Substitutions in an antibody Fv modelled against a Campylobacter helix-turn-helix protein

The target was a helix-turn-helix domain-containing protein from Campylobacter, or possibly one domain of it: MITKSQAKHSLELVASLLVKNGKVSFLEIFGEYGVRGLAQRIKELREIGFNIATFSVRGNCIYELIKAPKEHEKLIAQYRINLAKKRKIRKEFLSA

The starting design was an antibody Fv: VH: EVTLKESGPALVKPTQTLTLTCTFSGFSLATDKVDVGWIRQPPGKALEWLANILSSGDKFYNPSLKNRLTISKDTSKNQVVLTMTNMDPVDTATYYCARTYKWTFAVWGQGTMVTVSS VL: DIQMTQSPSSLSASVGDRVTITCLASEDIFNNLAWYQQKPGKAPKLLIYAADTLQSGVPSRFSGSGSGTDYTLTISSLQPEDFATYYCQQVQTAPLTFGGGTKVEIK

Modelled complex:
């Protein structure tokens, strides 16, 4: 179970592993770090501007970093702020 | 400077097995982390990906040709070898090896023309 | 499998012309696209990767743009040495696939 805080940590963790190691796999991230939802984190990083390829080997999905955007840590921080705004707006809309 | 050179037969008969060798200069397959791929191009036609072998030893094949292709490394000879079984006249093409970088083909060999005919 | 459709298949242009070549992917490739130049009798040469990033040693008159499924290679002022066939390639996933090519000919 990932909380909102852990989701932000998970996004930054996946990004740091991609930058450091060039790739991240489902089996590695789940087994070593307990992170679920790798595909959603990759979708989010693509929205931020990361170039990430997807390859699958017998049930292990491997994501390979082709290129990270400049100032990617700053872009991740801004993405988290924008997502929090969207969640607040949607929550207020649904409760009206 | 990294260079690659393809070698193999210019003429192959239908049903025979083609063996192509890619020989590398400027790096060592034994010690350097290098990914290598094979691409072919029929005369006047588009490029077609065949196979990649990664520095890890992982292999990726074009699924339309997967039953016919085998890619391997011979680190003692600084070579990558591609075999393709059951050759047919439609397999007539120029065959290239290339060093891959993040799945793009950054450095290419000059190519070797393989004709498949009776 | 991701299909790549290039257009036009050929074009004629003069030295100094601005040339654009289009590549359409059958699904989103997230800017994971490369462009190659191939002259007759020669191996392809990598020009651009990640849709818009120039390979080292490639003249600045070449540029790439696009997103999603739609990508463009632009030559801002065509030079005599640019008459060649150009290929796009998606690197999003295997099998790696190429466009059908665009032949740029002298007018």
């Amino acid at each position: 179970m990932i909380t909102k805080s852990q989701a932000k940590h998970s996004l930054e963790l996946v990004a740091s592993l991609l930058v450091k190691n060039g790739k991240v796999s489902f089996l590695e991230i789940f087994g070593e770090y307990g992170v679920r939802g790798l595909a959603q984190r990759i979708k989010e990083l693509r929205e931020i501007g990361f170039n990430i390829a997807t390859f699958s080997v017998r049930g292990n999905c491997i994501y390979e970093l082709i290129k990270a955007p400049k100032e990617h840590e700053k872009l991740i921080a801004q993405y988290r702020i924008n997502l929090a705004k969207k969640r607040k707006i949607r929550k207020e809309f649904l409760s009206a | 400077e990294v260079t690659l050179k393809e070698s193999g037969p210019a003429l192959v008969k239908p049903t025979q097995t083609l063996t192509l060798t890619c020989t590398f200069s400027g790096f060592s397959l034994a010690t350097d982390k290098v990914d290598v791929g094979w691409i072919r191009q029929p005369p006047g036609k588009a490029l077609e990906w065949l196979a990649n072998i990664l520095s890890s030893g992982d292999k990726f094949y074009n699924p339309s040709l997967k039953n016919r292709l085998t890619i391997s490394k011979d680190t003692s000879k600084n070579q990558v070898v591609l075999t393709m079984t059951n050759m047919d006249p439609v397999d007539t093409a120029t065959y290239y090896c290339a060093r891959t970088y993040k799945w793009t083909f950054a450095v290419w060999g000059q190519g070797t023309m393989v004709t498949v005919s009776s | 499998d991701i299909q790549m459709t290039q257009s036009p298949s050929s074009l004629s242009a003069s030295v100094g012309d601005r040339v654009t070549i289009t590549c359409l992917a059958s699904e989103d490739i997230f800017n994971n696209l490369a462009w190659y130049q191939q002259k007759p009798g020669k191996a392809p040469k990598l020009l651009i990767y990640a849709a818009d990033t120039l390979q080292s040693g490639v003249p600045s008159r070449f540029s790439g743009s696009g997103s999603g499924t739609d990508y463009t290679l632009t030559i801002s002022s065509l030079q005599p040495e640019d008459f060649a066939t150009y290929y796009c390639q998606q690197v999003q996933t295997a099998p790696l696939t190429f466009g059908g090519g665009t032949k740029v000919e002298i007018k």

Residues are numbered sequentially along each chain, not by an antibody convention. Binding was never measured, and every structure and outcome described here was computed.

The site lay mainly on the target strands spanning Asn51 to Val57 and Glu64 to Lys67, together with Arg46 from a helix. In the starting design, heavy-chain Phe60 and Trp103 and light-chain Ala94 and Leu96 gathered around target Phe55. Light-chain CDR-L1 and CDR-L3 formed hydrogen bonds with target Asn51, Ile52 and Thr54, while CDR-L2 met target Lys67.

The first mutant combined heavy-chain Lys102Phe with light-chain Asp52Trp and Ala94Met. Predicted binding was greatly reduced. Heavy-chain Lys102, in CDR-H3, had hydrogen-bonded to the backbone of target Leu65 and rested on Ile66, while light-chain Asp52 had grazed target Lys67 and light-chain Ala94 had lain against target Phe55. The mutant could not be placed reliably on the target, so its contacts were unknown and no single substitution could be blamed.

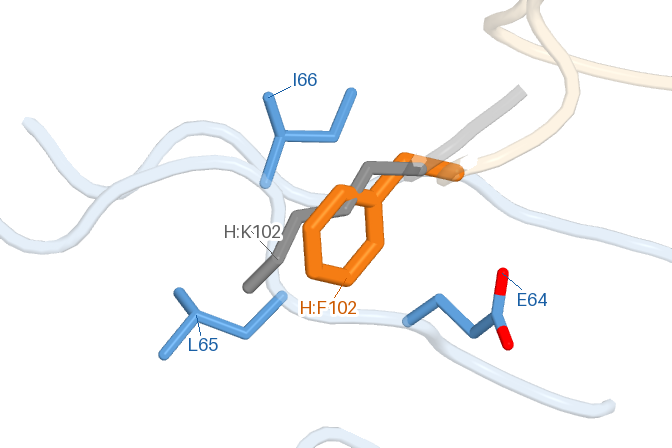
Heavy-chain Lys102Phe beside target Glu64, Leu65 and Ile66, with the old side chain gray, the new one orange and target residues blue. Throughout, dashed lines are the polar contacts of just the one model drawn; only those that persist from model to model count as bonds in the text.

Heavy-chain Lys102Tyr with light-chain Phe30Glu and Ala94Met was predicted to be highly damaging. Light-chain Phe30, in CDR-L1, had lain against target Arg46 and made a backbone hydrogen bond to target Asn51. Glutamate could in principle pair with arginine, but it lacks the flat face of a ring. With no dependable model of the complex, that loss could not be separated from the other two changes.

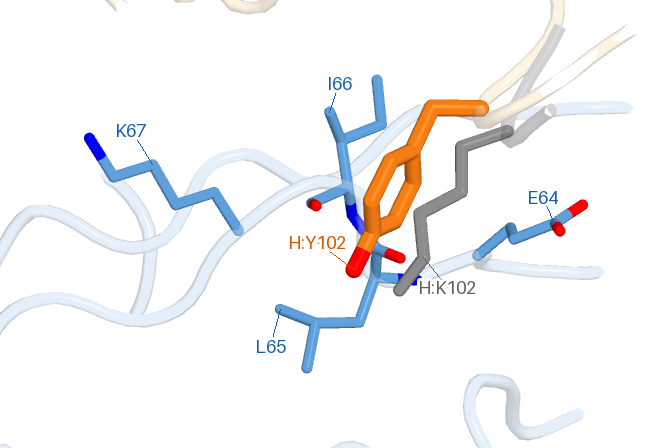
Heavy-chain Lys102Tyr, overlaid on the earlier design's pose, with target Glu64 to Lys67.

Light-chain Tyr49Phe, Thr53Asn and Gln92Asp together gave a much lower predicted affinity. The framework tyrosine had only brushed target Ile66, whereas the CDR-L2 threonine had hydrogen-bonded to target Lys67 and the CDR-L3 glutamine had paired backbone to backbone with target Thr54. Either polar contact may have been disturbed, but the mutant's position was too uncertain to tell.

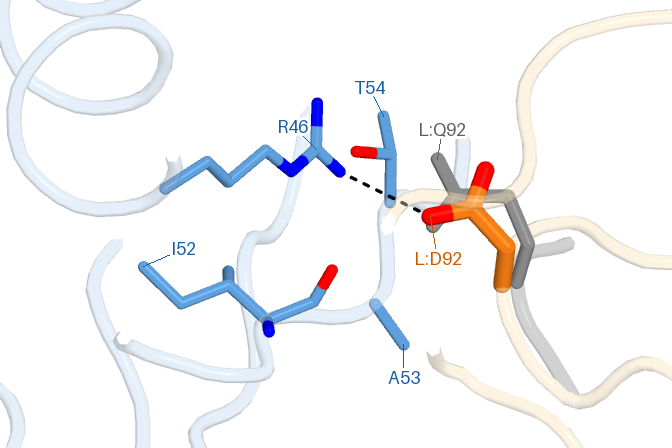
Light-chain Gln92Asp with target Arg46, Ile52, Ala53 and Thr54.

A mutant carrying heavy-chain Phe60Gly and light-chain Phe30Glu and Asn31Tyr was predicted to destabilize the complex severely. Heavy-chain Phe60, in CDR-H2, had covered target Phe55 and Val57, and the backbone of light-chain Asn31 had bonded to target Asn51. No trustworthy arrangement emerged. Removing two interface rings at once plausibly cost too much packing surface.

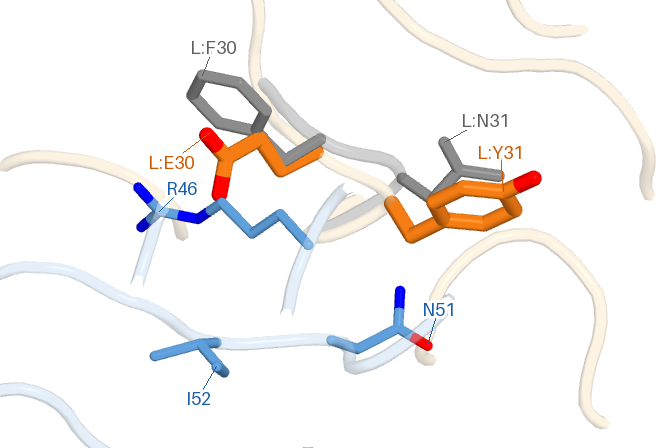
Light-chain Phe30Glu and Asn31Tyr, overlaid on the earlier design's pose, with target Arg46, Asn51 and Ile52.

Heavy-chain Phe60Leu, Thr100Val and Trp103Leu improved predicted binding, and this mutant became the best design so far. Both leucines still contacted target Phe55, although position 60 gave up target Val57 and position 103 lost its packing and hydrogen bond with target Glu64. Position 100 made no consistent target contact before or after, and light-chain Asn32 gained a hydrogen bond to target Asn51. Smaller hydrophobic side chains may have fitted around the target ring more easily, though the gain belonged to the three substitutions jointly.

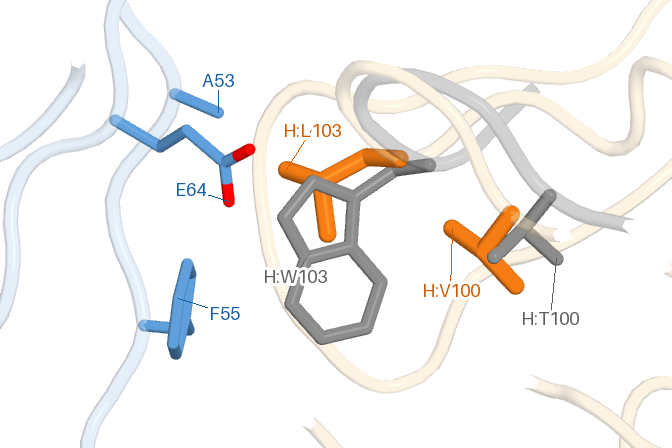
Heavy-chain Trp103Leu and Thr100Val with target Ala53, Phe55 and Glu64.

On that background, light-chain Phe30Tyr, Val91Tyr and Thr93Ile were predicted to be very harmful. In CDR-L3, Val91 had lightly touched target Ala53 and Ile66, and light-chain Thr93 had hydrogen-bonded to the backbone of target Thr54. The new contacts could not be established. Isoleucine lacks threonine's hydroxyl, and tyrosine may have been too large for position 91.

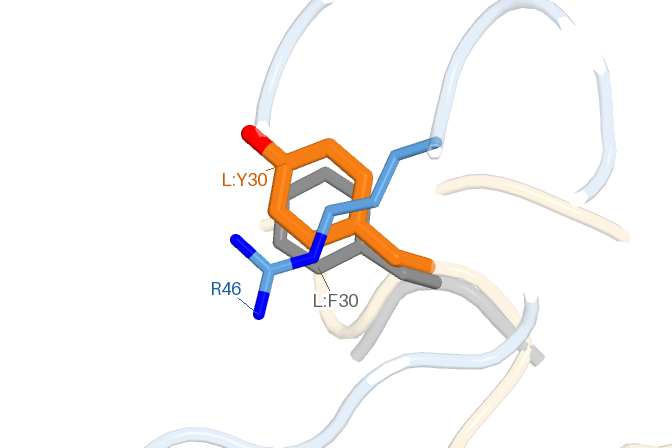
Light-chain Phe30Tyr with target Arg46.

Heavy-chain Leu54His and Leu103Thr with light-chain Asn32Val left predicted binding essentially unchanged and were not kept. The histidine settled against target Lys23, which leucine had scarcely reached, and the threonine contacted target Glu64 and Ile66 as well as Phe55. The valine lay against target Asn51 and Ile66 but lost the asparagine's hydrogen bonds to target Asn51 and Ile52. Elsewhere, light-chain Asp52 gained a salt bridge with target Lys67, and light-chain Gln92 a hydrogen bond to target Thr54. Gains and losses apparently cancelled.

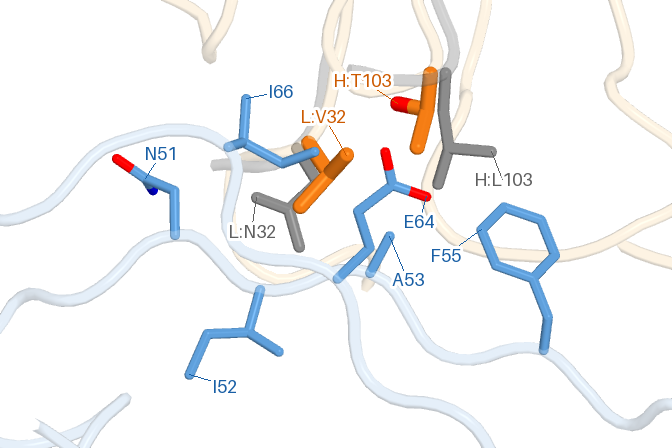
Light-chain Asn32Val and heavy-chain Leu103Thr with target Asn51, Ile52, Phe55, Glu64 and Ile66.

With light-chain Val91Tyr and Gln92Tyr, predicted affinity was far lower. These neighbors had sat where CDR-L3 approached target Ala53 and paired with the backbone of target Thr54. Two large rings might have crowded that close approach, although the complex was too poorly defined to show it.

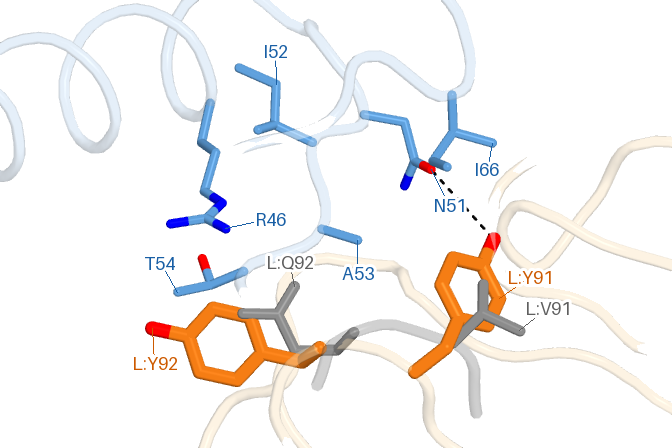
Light-chain Gln92Tyr and Val91Tyr with target Arg46, Asn51 to Thr54, and Ile66.

The heavy-chain reversion Leu60Phe, combined with light-chain Gln92Leu and Thr93Ile, sharply reduced predicted binding. No reliable binding mode remained. Phenylalanine had already been accommodated beside target Phe55 in the starting design, so suspicion fell more on the light-chain pair, which replaced both residues hydrogen-bonded to target Thr54.

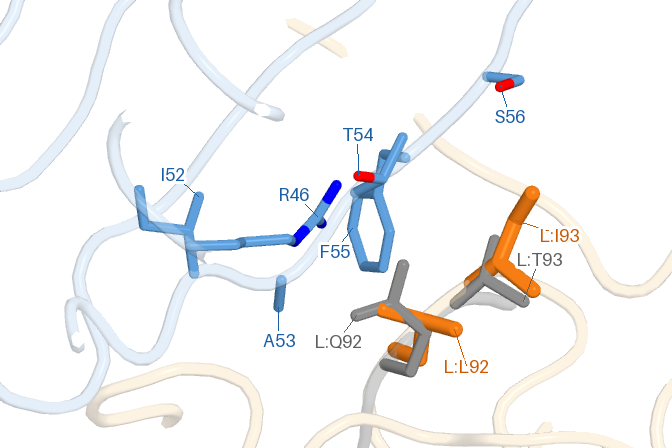
Light-chain Gln92Leu and Thr93Ile with target Arg46 and Ile52 to Ser56.

Heavy-chain Leu103Arg with light-chain Phe30Asp was predicted to destabilize the complex greatly. The leucine had packed against target Phe55 and the phenylalanine against target Arg46. The mutant had no well-defined placement, but exchanging both hydrophobic contacts for charges, which are costly to bury, was a plausible cause.

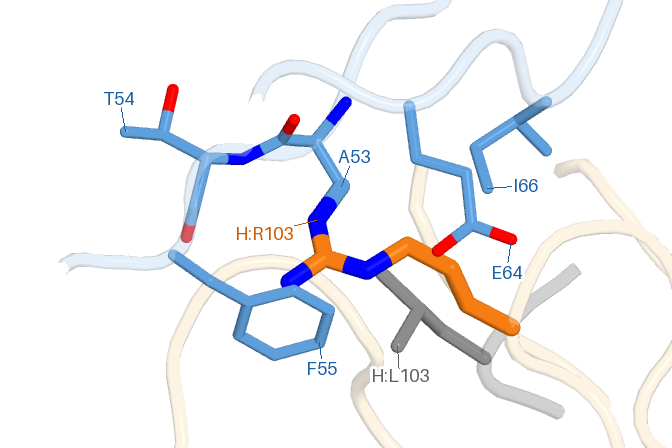
Heavy-chain Leu103Arg with target Ala53 to Phe55, Glu64 and Ile66.

Light-chain Ala94Met alone was predicted to be advantageous and was carried forward. In the preceding design, the alanine had only skimmed target Thr54 and Phe55. The longer, flexible methionine packed against that ring, which apparently outweighed a lost contact between light-chain Asn32 and target Ile66. The same substitution had appeared in the first two mutants, where its companions or the different heavy chain presumably masked any benefit.

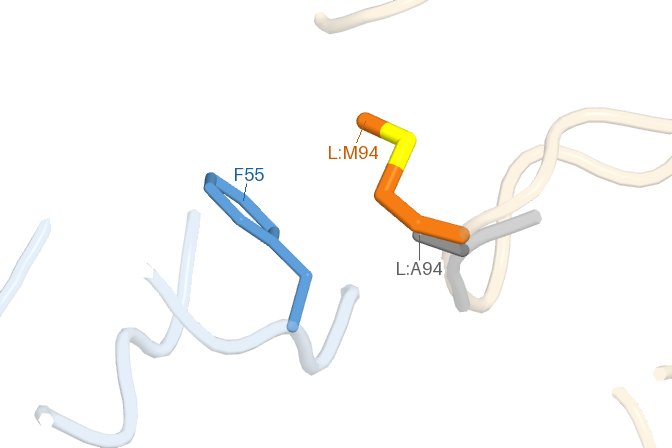
Light-chain Ala94Met with target Phe55.

Light-chain Gln92Leu alone lowered predicted affinity. The main-chain hydrogen bond with target Thr54 survived, but light-chain Thr53 no longer packed against target Lys67. The side chain therefore seemed to matter even where the principal contact used the backbone, although the local contacts did not explain why.

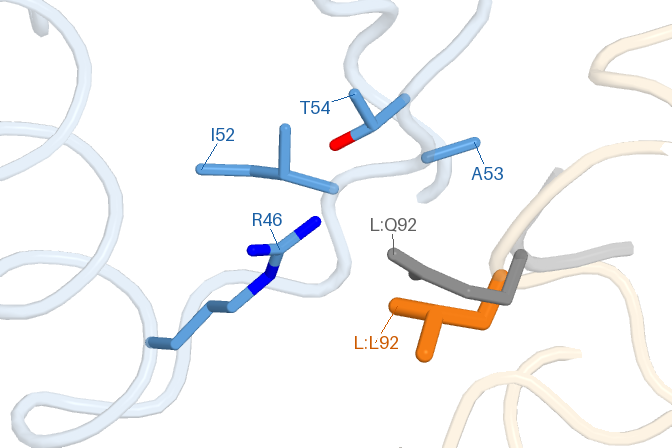
Light-chain Gln92Leu with target Arg46, Ile52, Ala53 and Thr54.

Light-chain Asn32Trp and Tyr49Val were predicted to be severely damaging. The asparagine had hydrogen-bonded to the backbone of target Ile52, while the tyrosine had made marginal contact with target Ile66. No convincing complex was obtained. Since valine had been tolerated at position 32 in an earlier combination, the bulk of tryptophan seemed a likelier problem than the lost bond, though the framework change may also have contributed.

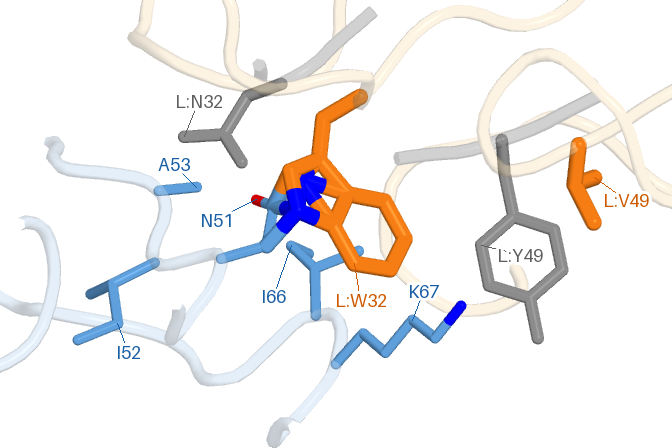
Light-chain Asn32Trp and Tyr49Val with target Asn51 to Ala53, Ile66 and Lys67.

Heavy-chain Tyr101Leu with light-chain Phe30Tyr was predicted to be harmless, but offered no clear gain and was not retained. Heavy-chain position 101 had no lasting target contact with either residue. Light-chain Tyr30 stayed against target Arg46 and added a backbone hydrogen bond to target Asn51, suggesting that either aromatic ring could serve. The earlier loss involving Phe30Tyr thus more probably arose from light-chain Val91Tyr or Thr93Ile.

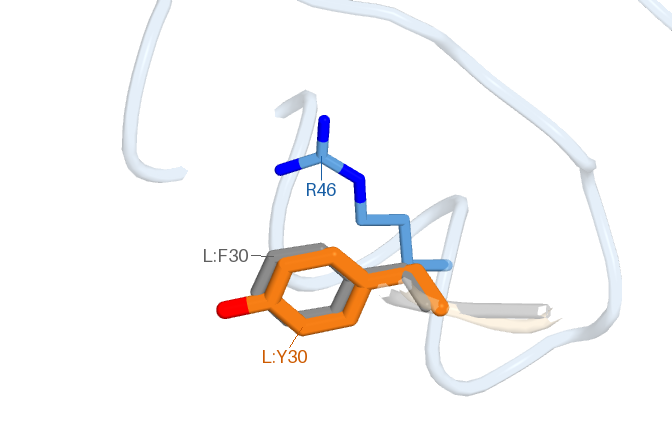
Light-chain Phe30Tyr beside target Arg46.

For heavy-chain Lys102Glu and Leu103Asn with light-chain Asn31Ser, predicted binding was much reduced. The lysine had bonded to the backbone of target Leu65 and leaned on Ile66, the leucine had contacted target Phe55 and Ile66, and the light-chain asparagine had bonded through its backbone to target Asn51. The new geometry was unresolved, but a reversed charge near target Glu64 and a polar group on a hydrophobic patch could each have been unfavorable.

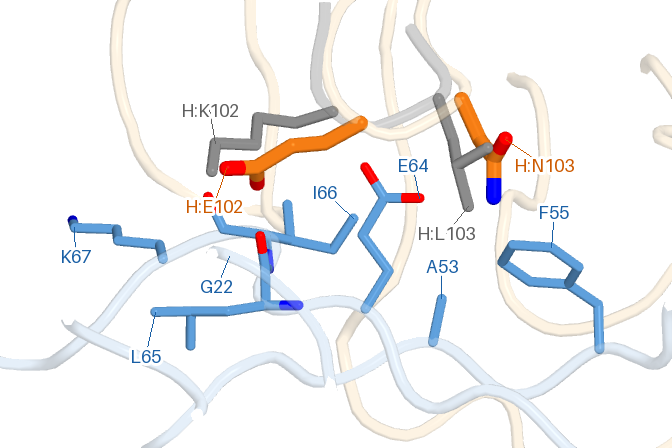
Heavy-chain Lys102Glu and Leu103Asn, overlaid on the earlier design's pose, with target Phe55 and Glu64 to Lys67.

Heavy-chain Thr104Asn and Ala106Asp were predicted to stabilize the complex and joined the best design so far. Neither original CDR-H3 residue had engaged the target consistently, and afterwards only the asparagine grazed target Ile66. Light-chain Asn32 regained its packing on that isoleucine as heavy-chain Leu103 lost it. Direct contacts did not account for the gain, which may have reflected a change in loop shape.

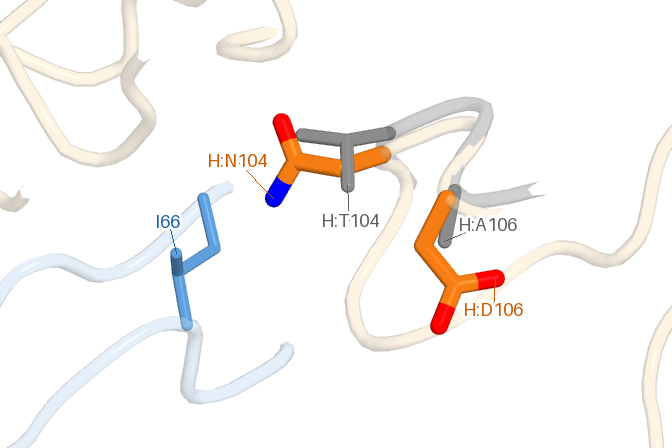
Heavy-chain Thr104Asn and Ala106Asp with target Ile66.

Light-chain Phe30Asp and Tyr49Asp gave a far lower predicted affinity. Light-chain Asp30 merely brushed target Arg46 and Phe50 to Ile52, and position 49 lost its faint contact with target Ile66. Light-chain Asn31, Asn32 and Ala50 all lost interactions with target Asn51. New salt bridges joined heavy-chain Asp35 to target Lys23 and light-chain Asp52 to target Lys67, and heavy-chain Leu60 reached target Val57, but these evidently did not compensate. The ring at position 30 may have helped hold CDR-L1 against the strand.

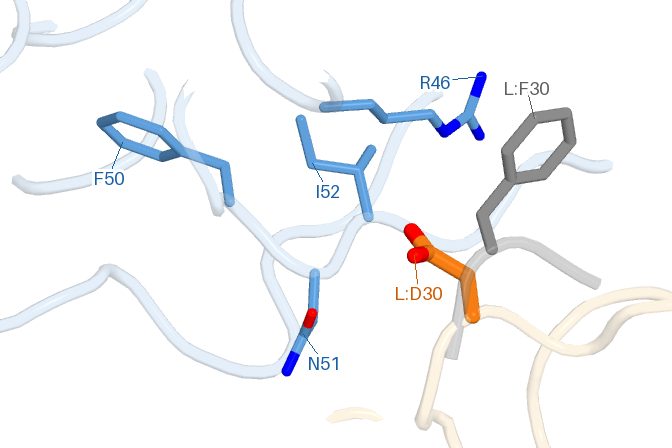
Light-chain Phe30Asp with target Arg46, Phe50, Asn51 and Ile52.

Light-chain Asn31Met with Ala50Glu was predicted to be strongly harmful. The asparagine backbone had bonded to target Asn51, and the CDR-L2 alanine had fitted against target Asn51 and Lys67. Glutamate may have lacked room there despite the nearby positive charge, but the mutant could not be positioned with confidence.

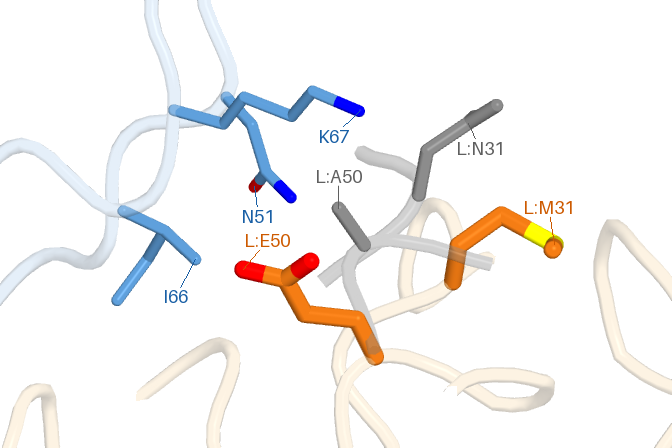
Light-chain Ala50Glu and Asn31Met with target Asn51, Ile66 and Lys67.

The best design overall carried heavy-chain Phe60Leu, Thr100Val, Trp103Leu, Thr104Asn and Ala106Asp together with light-chain Ala94Met. Its predicted binding was greatly improved over the start, and its interface was modelled with confidence.

Its sequence was: VH: EVTLKESGPALVKPTQTLTLTCTFSGFSLATDKVDVGWIRQPPGKALEWLANILSSGDKLYNPSLKNRLTISKDTSKNQVVLTMTNMDPVDTATYYCARVYKLNFDVWGQGTMVTVSS VL: DIQMTQSPSSLSASVGDRVTITCLASEDIFNNLAWYQQKPGKAPKLLIYAADTLQSGVPSRFSGSGSGTDYTLTISSLQPEDFATYYCQQVQTMPLTFGGGTKVEIK

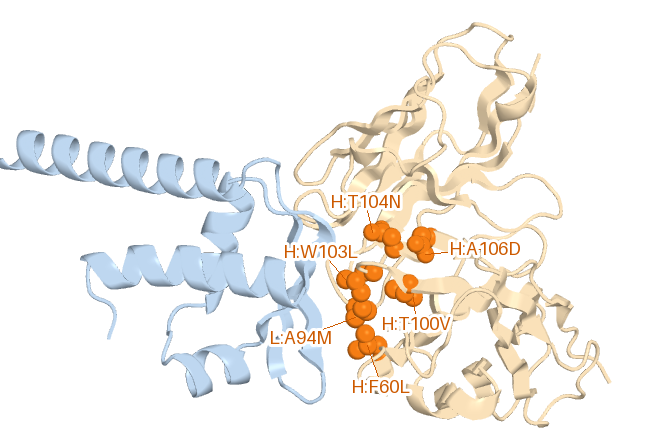
The whole final complex, with the target pale blue, the binder pale orange and side chains that differ from the start shown as orange spheres.

Taken together, the predictions favored medium-sized hydrophobic side chains around target Phe55: leucine at heavy-chain 60 and 103 and methionine at light-chain 94, the only substitution shown to help on its own. They also favored an aromatic ring at light-chain 30 against target Arg46, and lysine at heavy-chain 102 against target Ile66. Along the target strand, the preferred light-chain residues were polar, with Asn31 and Asn32 bonding to target Asn51, the latter also to target Ile52, and light-chain Gln92 and Thr93 bonding to the backbone of target Thr54. That glutamine also reached target Arg46 in the final model, while small light-chain Ala50 and Thr53 met target Lys67. Heavy-chain Asn104 and Asp106 were favored as a pair despite little direct contact.

The predictions disfavored leucine at light-chain 92. They also argued against acidic residues at light-chain 30, large rings at light-chain 32 or 91, isoleucine at light-chain 93, arginine or asparagine at heavy-chain 103, and replacement of heavy-chain Lys102, although these were tested only in combinations. On this target, the models generally favored close packing and preserved backbone hydrogen bonds over charges added opposite its basic residues.